# Redesigning a minibinder against a Mycobacteriales tetratricopeptide repeat protein

The target was a tetratricopeptide repeat group 5 domain-containing protein from Mycobacteriales.

Target sequence, possibly one domain of the protein: MENLMTELGAAMTGDRSERKQKLEALWVRIESSAHASRCIAAHYIADVQGELDAEVEWDEVALAESAHVSDADLQAVHASLSVAGFMPSLHLNLAEGYRRQGRFAEASDRLQTSREFDFALDSALDPSYASGIREAQDRLATRIAAGDRTGQLSPSGGS

Starting binder sequence: MSREEAREAIERIARRVGADERSVDEVVEILADHIDDMAEYGHSDYFFAVLVETALKERLERR

This is the structural model for those sequences.
Amino acid sequence: MENLMTELGAAMTGDRSERKQKLEALWVRIESSAHASRCIAAHYIADVQGELDAEVEWDEVALAESAHVSDADLQAVHASLSVAGFMPSLHLNLAEGYRRQGRFAEASDRLQTSREFDFALDSALDPSYASGIREAQDRLATRIAAGDRTGQLSPSGGS
Amino acid sequence: MSREEAREAIERIARRVGADERSVDEVVEILADHIDDMAEYGHSDYFFAVLVETALKERLERR
């Protein structure tokens, strides 16, 4: 893959109606041995599914691929990236999916693992990542405790 | 991430790479749907800042 972030940018800047199709077409072109590219692409593909089970399956693909990714692989994409920095997001996204599926024990396990990587949050390229992850982890903890399966609305909406 | 937080992040990244306010406005516009989805669904996107930086640098190359 010549420049993964350029191809992702092309997919993400298009019409929303075409975004999923473009991301899945990108996936088909990524070699099965290109684990970092697959991990990153699956992470985005999960976020554009219109169906919860498919979202979770793609988040599981992303997490599974991450086991074969090195810091060097990510740093070839951008110098600020690390496997440890990616882990809070990978586990948290999966935890959110499991919560909405009603799999609260699995959601709790993913949340705990996400928090174990909190030491890596401040290494991100922009501080919005760390603040976003911490807010999402706290919100998820509350919703798991409440048995809340509802979809997530904007965090800025008066909650 | 809220829309306001996303714009602030884009502005911070633009200052770091030397991109102007026009480029910020353009990147906010072309990523608007993604920003709205992150705000609506609370998705965490580890690569958001890198995606933004890439888009801003592409605009700098065109000037």
């Amino acid at each position: 893959m010549e420049n993964l972030m350029t191809e992702l940018g092309a997919a993400m800047t298009g019409d929303r109606s075409e975004r999923k199709q473009k991301l899945e077409a990108l996936w088909v072109r990524i070699e099965s041995s290109a684990h970092a590219s697959r991990c990153i692409a699956a992470h985005y593909i999960a976020d554009v599914q219109g169906e919860l089970d498919a979202e979770v399956e793609w988040d599981e693909v992303a997490l599974a691929e991450s086991a074969h990714v090195s810091d060097a692989d990510l740093q070839a994409v951008h110098a600020s990236l690390s496997v440890a920095g990616f882990m809070p997001s990978l586990h948290l996204n999966l935890a959110e999916g499991y919560r909405r599926q009603g799999r609260f024990a699995e959601a709790s396990d993913r949340l705990q693992t996400s928090r174990e990587f909190d030491f890596a949050l401040d290494s991100a390229l922009d501080p919005s990542y760390a603040s976003g992850i911490r807010e999402a982890q706290d919100r998820l903890a509350t919703r798991i405790a409440a048995g809340d399966r509802t979809g997530q609305l904007s965090p800025s909406g008066g909650s | 991430m809220s829309r306001e937080e996303a714009r602030e992040a884009i502005e911070r990244i633009a200052r770091r790479v030397g991109a102007d306010e026009r480029s910020v406005d353009e990147v906010v516009e072309i990523l608007a749907d993604h920003i709205d989805d992150m705000a609506e669904y609370g998705h965490s996107d580890y690569f958001f800042a890198v995606l933004v930086e890439t888009a801003l640098k592409e605009r700098l190359e065109r000037r």

All structures and binding outcomes described here are computer predictions, not measurements.

1. Leu31Arg + Glu53Arg ranked far worse than its parent, the starting binder. Leu31, in the binder's second helix, had rested against target Met12, whereas arginine found no lasting partner. In the third helix, Arg53 still touched target His78 but lost the glutamate's hydrogen bond to it and the contact with target Leu125. Trading a nonpolar contact and a hydrogen-bond acceptor for positive charges probably suited this surface poorly. Neither replacement was kept.

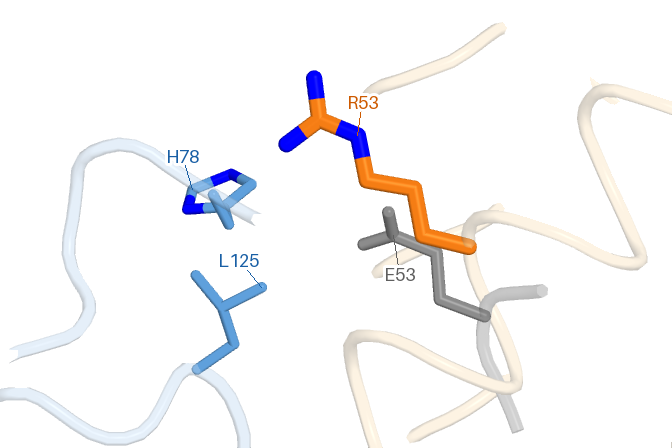
Binder Glu53Arg beside target His78 and Leu125, with the old side chain gray, the new one orange and target residues blue. Throughout, dashed lines are the polar contacts of just the one model drawn; a bond that most other predictions lack is treated as absent in the text.

2. Leu31Tyr + Leu51Phe + Glu53Phe was predicted to destabilize the complex greatly and was dropped. Binder Tyr31 left target Met12 for Gly9 and Thr13. In the binder's third helix, Phe51 added target Gly9 to its contacts with Met5 and Leu8, while Phe53 gained target Val77 but could not hydrogen-bond to His78. The binder shifted, breaking the salt bridge from its Asp37 to target Arg16. Together, the rings may have been too bulky for the original fit.

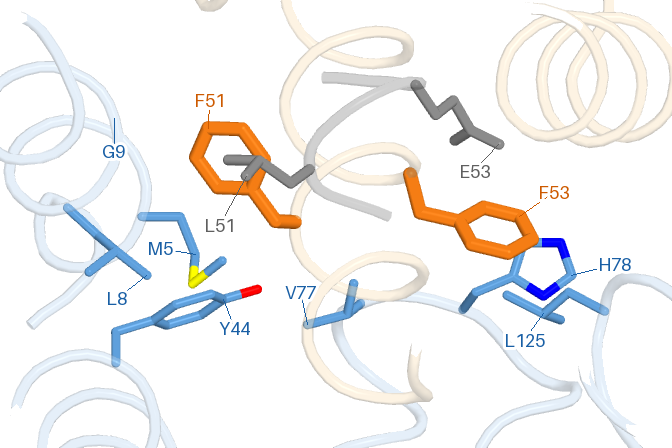
Binder Leu51Phe and Glu53Phe among target Met5, Leu8, Gly9, Val77, His78 and Leu125.

3. With Asp37Glu + His43Asn + Asp45Val, computed binding went down sharply. In the parent, second-helix Asp37 formed salt bridges with target Arg16 and Arg19. In the following binder loop, His43 lay against target Asp47, and Asp45 hydrogen-bonded to target Tyr44. Valine's side chain cannot make that bond, but the new complex could not be modelled reliably, so the cause remained uncertain. The parent stayed.

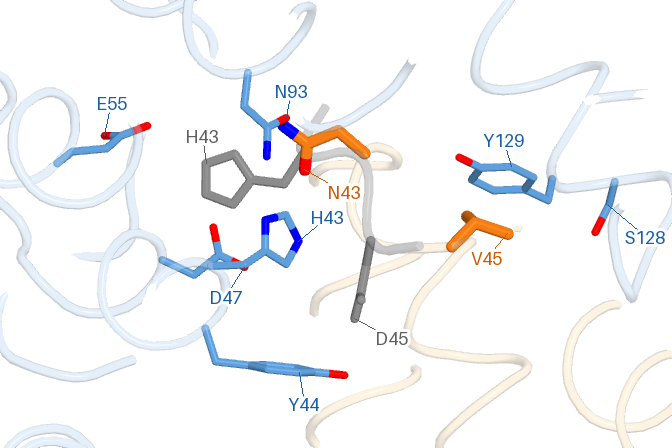
Binder Asp45Val and His43Asn with target His43, Tyr44, Asp47 and Asn93.

4. Tyr46Leu + Val50Trp was predicted to weaken binding severely and was discarded. The binder's loop residue Tyr46 had lain against target Leu81, Gly85, Phe86 and Tyr129 and hydrogen-bonded to the backbone of Ser82. Leucine reached only Phe86 and Tyr129. In the third helix, binder Trp50 kept target Met5 but lost valine's contacts with His78 and Leu81. One side chain was plausibly too small for its site and the other too large.

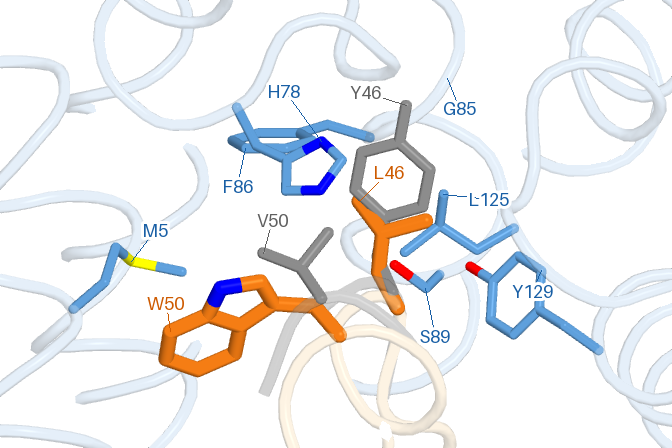
Binder Tyr46Leu and Val50Trp near target Met5, His78, Phe86 and Tyr129.

5. Ala9Asn + His34Trp + Ser44Thr ranked worse, leaving the parent in place. Binder position 9, in the first helix, remained peripheral, and second-helix Trp34 added target Tyr44 to its Met12 contact. In the binder loop, Ser44 had hydrogen-bonded to target Ser89 and Asn93, but threonine sat against Tyr129 and Gly132 instead. Binder Arg12 also lost its salt bridge to target Asp126. The new contacts apparently did not repay these polar losses.

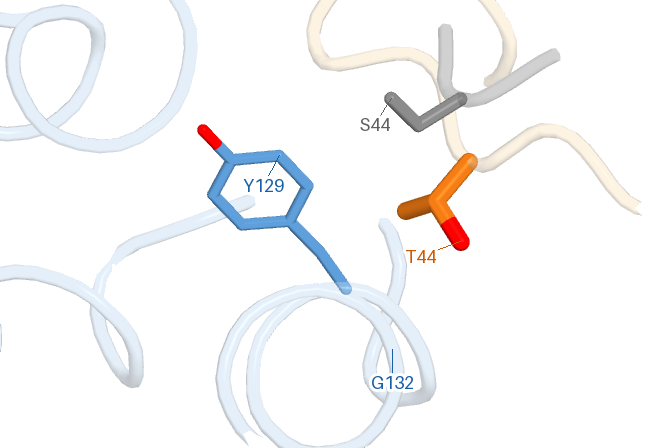
Binder Ser44Thr by target Tyr129 and Gly132, with the old binder laid onto the new pose.

6. Asp33Pro + Leu51Tyr left computed binding about level. Binder Asp33, in the second helix, had made a salt bridge and a hydrogen bond with target Arg16, while proline only grazed the surface. Binder Tyr51 kept target Met5 and exchanged Leu8 for Gly9. Unless the replacements offset each other, Asp33 mattered less than its contacts suggested, and position 51 could accept a ring. The parent was retained.

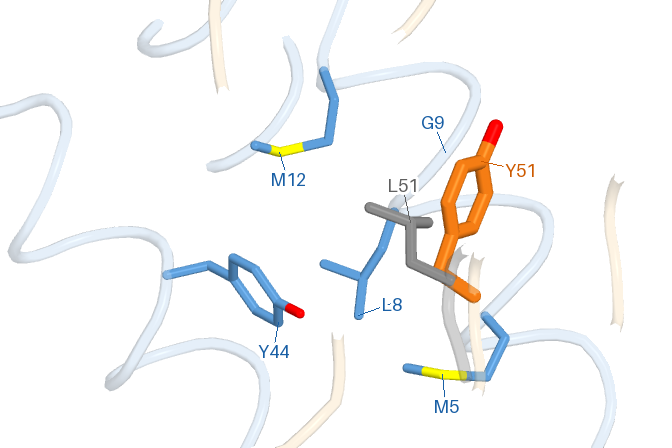
Binder Leu51Tyr among target Met5, Leu8, Gly9, Met12 and Tyr44.

7. For Asp45Leu + Tyr46Glu + Leu51Phe, the prediction was a strongly destabilized complex. Binder Leu45 gave up the aspartate's hydrogen bond to target Tyr44 and touched Tyr129 instead. Binder Glu46 kept only Tyr129 from the tyrosine's broad footprint, and a carboxylate is probably a poor match for target Leu81 and Phe86. Binder Phe51 gained target Met12 and Tyr44 without rescuing the design, which was set aside.

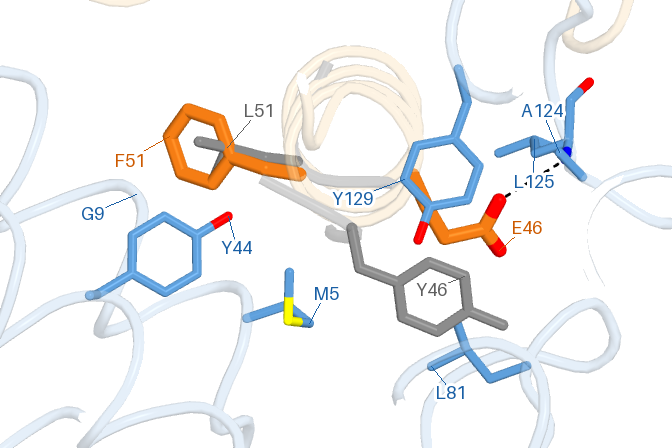
Binder Tyr46Glu and Leu51Phe with target Met5, Tyr44, Leu81 and Tyr129.

8. Asp37Glu + Gly42Thr + Phe47Tyr ranked far worse and was not kept. No dependable placement emerged, so new contacts could not explain the result. In the parent, loop Gly42 scarcely met the target, while third-helix Phe47 nestled among target Ile40, His43, Tyr44, Leu81 and Phe86. Burying a hydroxyl there could be costly, as could stiffening the loop. Asp37Glu, shared with design 3, was also a suspect.

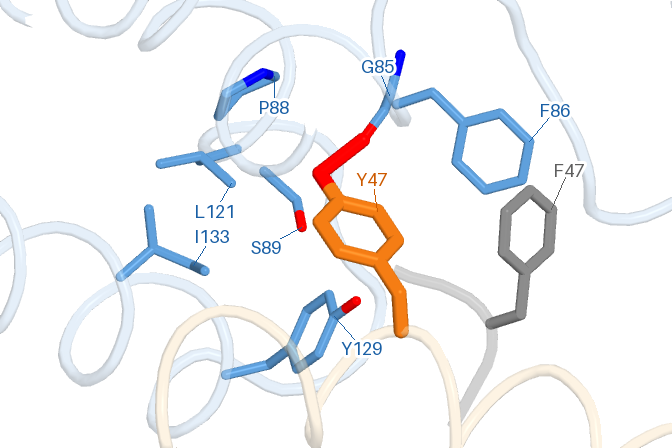
Binder Phe47Tyr with target Gly85, Phe86, Ser89 and Tyr129.

9. Computed binding went down with Ala9Ser + Tyr46Ile, and the parent stood. Binder Ser9 gained a hydrogen bond to target Asp126. Binder Ile46 still touched target Leu81, Phe86 and Tyr129, but lost Gly85 and the bond to the Ser82 backbone. As with leucine, hydrophobic character alone seemed an incomplete substitute for tyrosine's flat ring and hydroxyl.

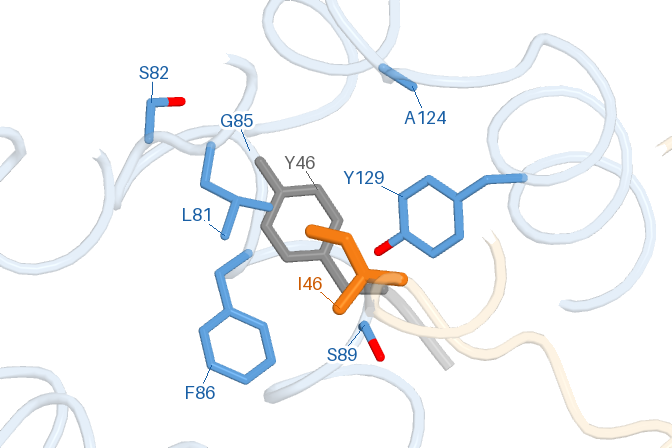
Binder Tyr46Ile beside target Leu81, Ser82, Gly85, Phe86 and Tyr129.

10. Asp33Val + Val50Gln ranked about the same as the parent and did not replace it. Binder Val33 leaned on target Arg19 instead of pairing with Arg16. Binder Gln50 kept target Met5 and exchanged His78 and Leu81 for Val77 and Leu125. The hydrogen bond from binder Glu53 to target His78 disappeared, while binder Tyr46 gained one to target Ser123. Gains and losses may have balanced.

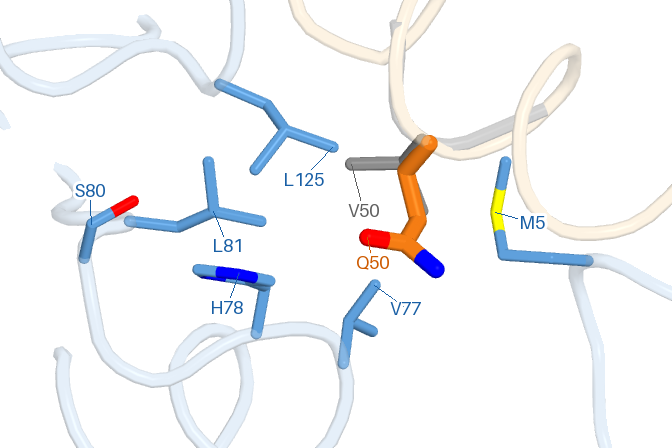
Binder Val50Gln among target Met5, Val77, His78, Leu81 and Leu125.

11. Arg12His + Val50Met was predicted to weaken binding and went no further. In the binder's first helix, His12 still touched target Pro127 but lost the salt bridge to Asp126, as expected of a shorter, mostly neutral side chain. Binder Met50 traded target Leu81 for Val77. Binder Asp37 and Glu53 also lost their bonds to target Arg19 and His78, respectively. The combined polar losses offered a plausible explanation.

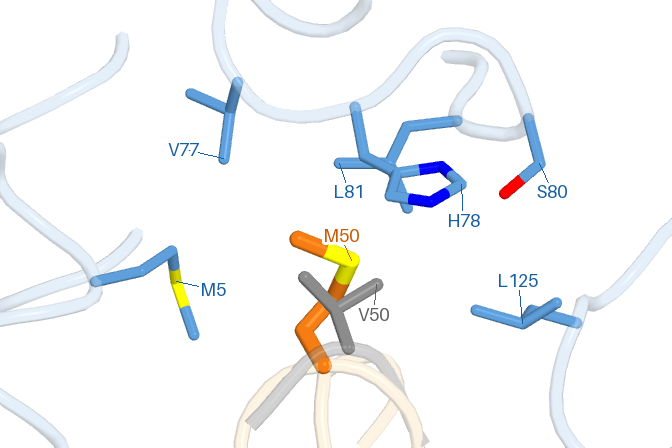
Binder Val50Met near target Met5, Val77, His78 and Leu81.

12. Asp33Trp + His34Val + Glu53Ser sent computed binding far down, so the parent remained. Binder Trp33 spread over target Leu8, Gly9, Met12, Thr13 and Tyr44, but binder Val34 lost hold of Met12, and Ser53 made no hydrogen bond to target His78. The binder moved, and its Asp37 parted from both target Arg16 and Arg19. The tryptophan may have gained its contacts by displacing more useful ones.

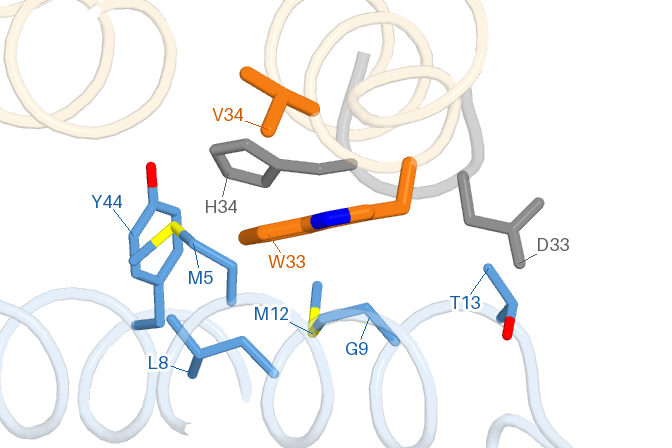
Binder Asp33Trp and His34Val near target Leu8, Met12, Thr13 and Tyr44, with the old binder laid onto the new pose.

13. Asp33Val + His43Tyr was predicted to stabilize the complex, and this design became the parent. Binder Val33 again rested on target Arg19, while Tyr43 lay against target Asp47 as histidine had. Elsewhere, binder His34 reached target Tyr44 and binder Glu58 hydrogen-bonded to target Thr6, although binder Ile30 left target Thr13. Contacts at the replaced positions did not clearly explain the gain, which may have come from these adjustments farther away.

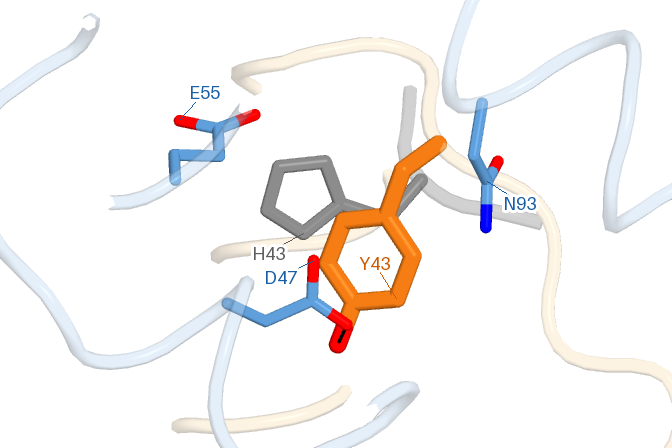
Binder His43Tyr beside target Asp47, Glu55 and Asn93.

14. Computed binding was essentially unchanged by Arg22Glu + Val33Gly + Ser44Phe, and none was carried forward. Binder position 22, in the second helix, had no persistent target partner with either charge, and Gly33 only brushed the surface. Binder Phe44 touched target Ser128 in place of serine's backbone hydrogen bonds to target His43 and Asn93. A new salt bridge from binder Glu40 to target Arg16 may have compensated.

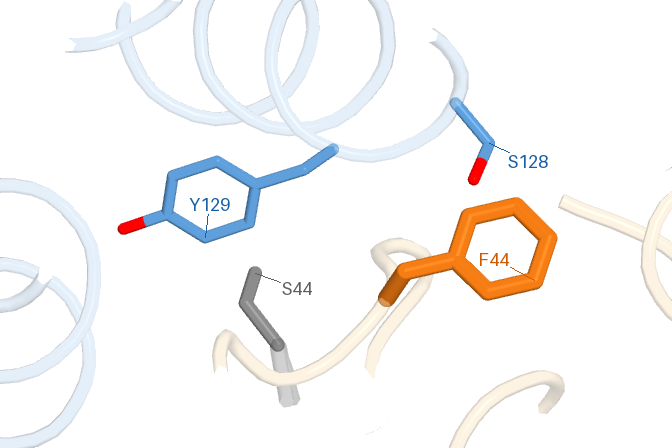
Binder Ser44Phe by target Ser128 and Tyr129, with the old binder laid onto the new pose.

15. Ile13Tyr + Tyr43Ala + Thr54Leu ranked far worse and was rejected. In the parent, first-helix Ile13 skimmed target Asp126, Tyr43 met target Asp47, and third-helix Thr54 touched target Met5. Alanine would remove most of the packing surface at position 43, and the larger residues might crowd their neighbors. The modelled arrangement was too uncertain to distinguish these possibilities.

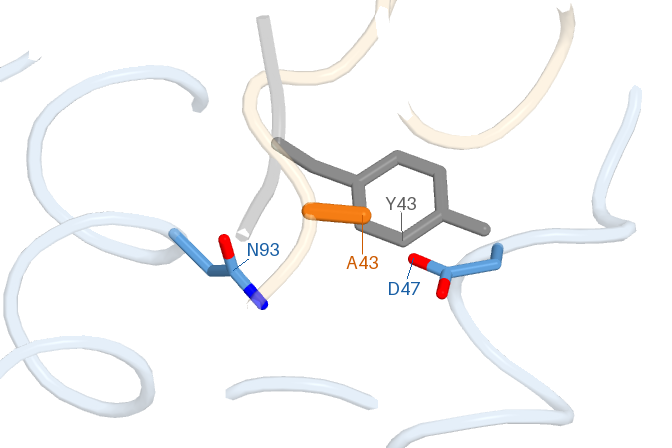
Binder Tyr43Ala with target Asp47 and Asn93.

16. With Val33Gly + Tyr41Lys + Tyr43His, computed binding went up, giving a new parent. At the end of the binder's second helix, Tyr41 had hardly engaged the target. Lysine lay against target Asp47, hydrogen-bonded to the Gln49 backbone and formed a salt bridge with Glu55. The restored binder His43 hydrogen-bonded to both of those acidic residues. Binder Gly33 largely withdrew from target Arg19, and binder Glu40 paired with target Arg16. Better matching of the acidic patch probably helped, though no replacement was tested alone.

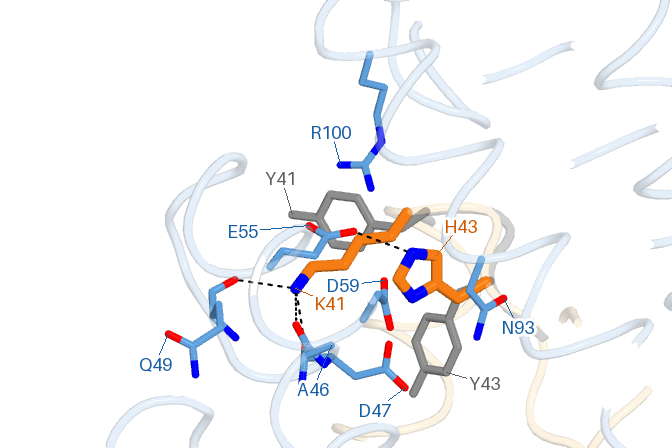
Binder Tyr41Lys and Tyr43His among target Asp47, Gln49, Glu55 and Asn93.

17. Met1His + Ile13Lys was predicted to weaken binding, and the parent was kept. The binder's N-terminal Met1 had only grazed target Ser128, and histidine made no lasting contact. Binder position 13 exchanged a faint contact with target Asp126 for one with Leu125. These marginal changes explained little. The cost may have been indirect, since binder Ser44 lost its hydrogen bonds to target Ser89 and binder Glu53 left target Leu125.

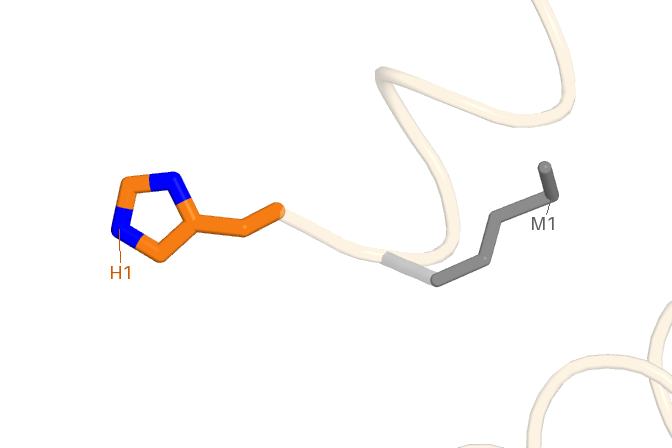
Binder Met1His, with the old binder laid onto the new pose and no target residue near enough to draw.

18. Ile13Leu + Lys41Gly ranked worse and was dropped. Binder Leu13 gained packing against target Leu125, but Gly41 lost the lysine's interactions with target Asp47, Gln49 and Glu55. This supported the inference that a long, positively charged side chain suited the acidic patch, although glycine's low helix propensity or the replacement at position 13 could also have contributed.

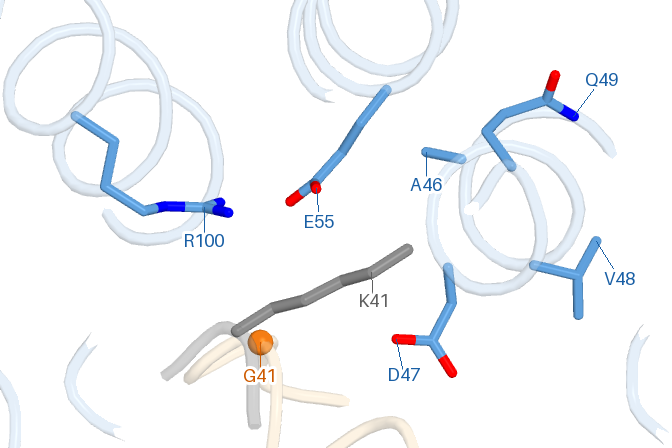
Binder Lys41Gly near target Asp47, Gln49, Glu55 and Arg100.

19. Gly42Ser + Tyr46Ile was predicted to destabilize the complex substantially and was not adopted. Binder Ser42 had no consistent target partner. Binder Ile46 reached the same packing partners as tyrosine but lost the hydrogen bond to target Ser82, and binder Ser44 lost its bonds to target Ser89. The result again suggested a role for the tyrosine hydroxyl, and the loop may also have needed glycine's backbone freedom.

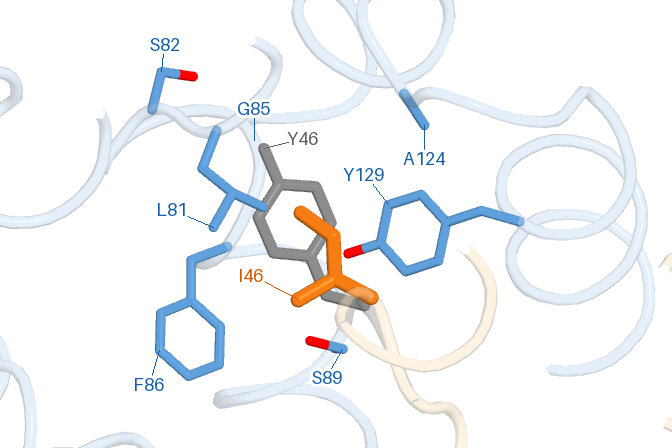
Binder Tyr46Ile with target Leu81, Ser82, Phe86, Ser89 and Tyr129.

Design 16 was the best overall and ranked far better than the starting binder. Because position 43 had returned to histidine, its net change was Asp33Gly + Tyr41Lys.

Final binder sequence: MSREEAREAIERIARRVGADERSVDEVVEILAGHIDDMAEKGHSDYFFAVLVETALKERLERR

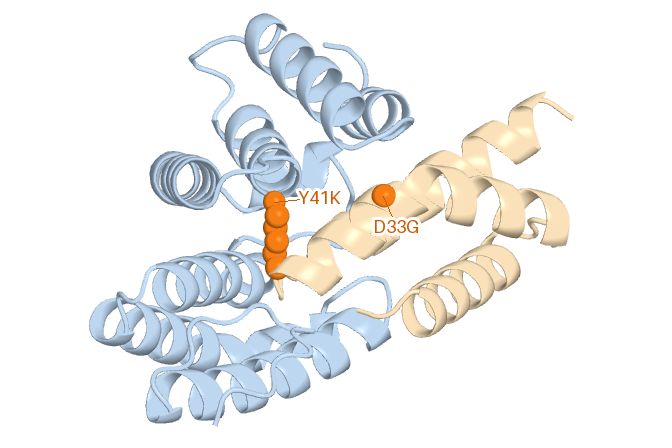
The final complex, with the target pale blue, the binder pale orange and side chains that differ from the start as orange spheres.

The predictions favored a binder built around the aromatic pair Tyr46 and Phe47. Tyr46 covered target Leu81, Phe86 and Tyr129 while bonding to the Ser82 backbone, and Phe47 sat among target Ile40, Tyr44 and Phe86. Around them, moderately sized nonpolar residues at binder positions 31, 50 and 51 met the target's Met5, Leu8 and Met12 surface.

Beyond that core, the predictions favored complementary charges and hydrogen bonds. Binder Asp37 and Glu40 faced the target's Arg16 and Arg19 patch, binder Lys41 and His43 engaged target Asp47 and Glu55, and binder Arg12 paired with target Asp126. Binder Asp45 and Glu53 bonded to target Tyr44 and His78, respectively. Binder position 33 needed no charge and fared well with glycine or valine.

Since replacements always came in groups, what to avoid remains an inference. The predictions disfavored designs that replaced binder Tyr46, made Asp45 nonpolar, lengthened Asp37, gave Gly42 a side chain or removed that of Lys41. They also disfavored designs with tryptophan at binder position 33 or 50, and added bulk that came with a shifted binder and broken salt bridges.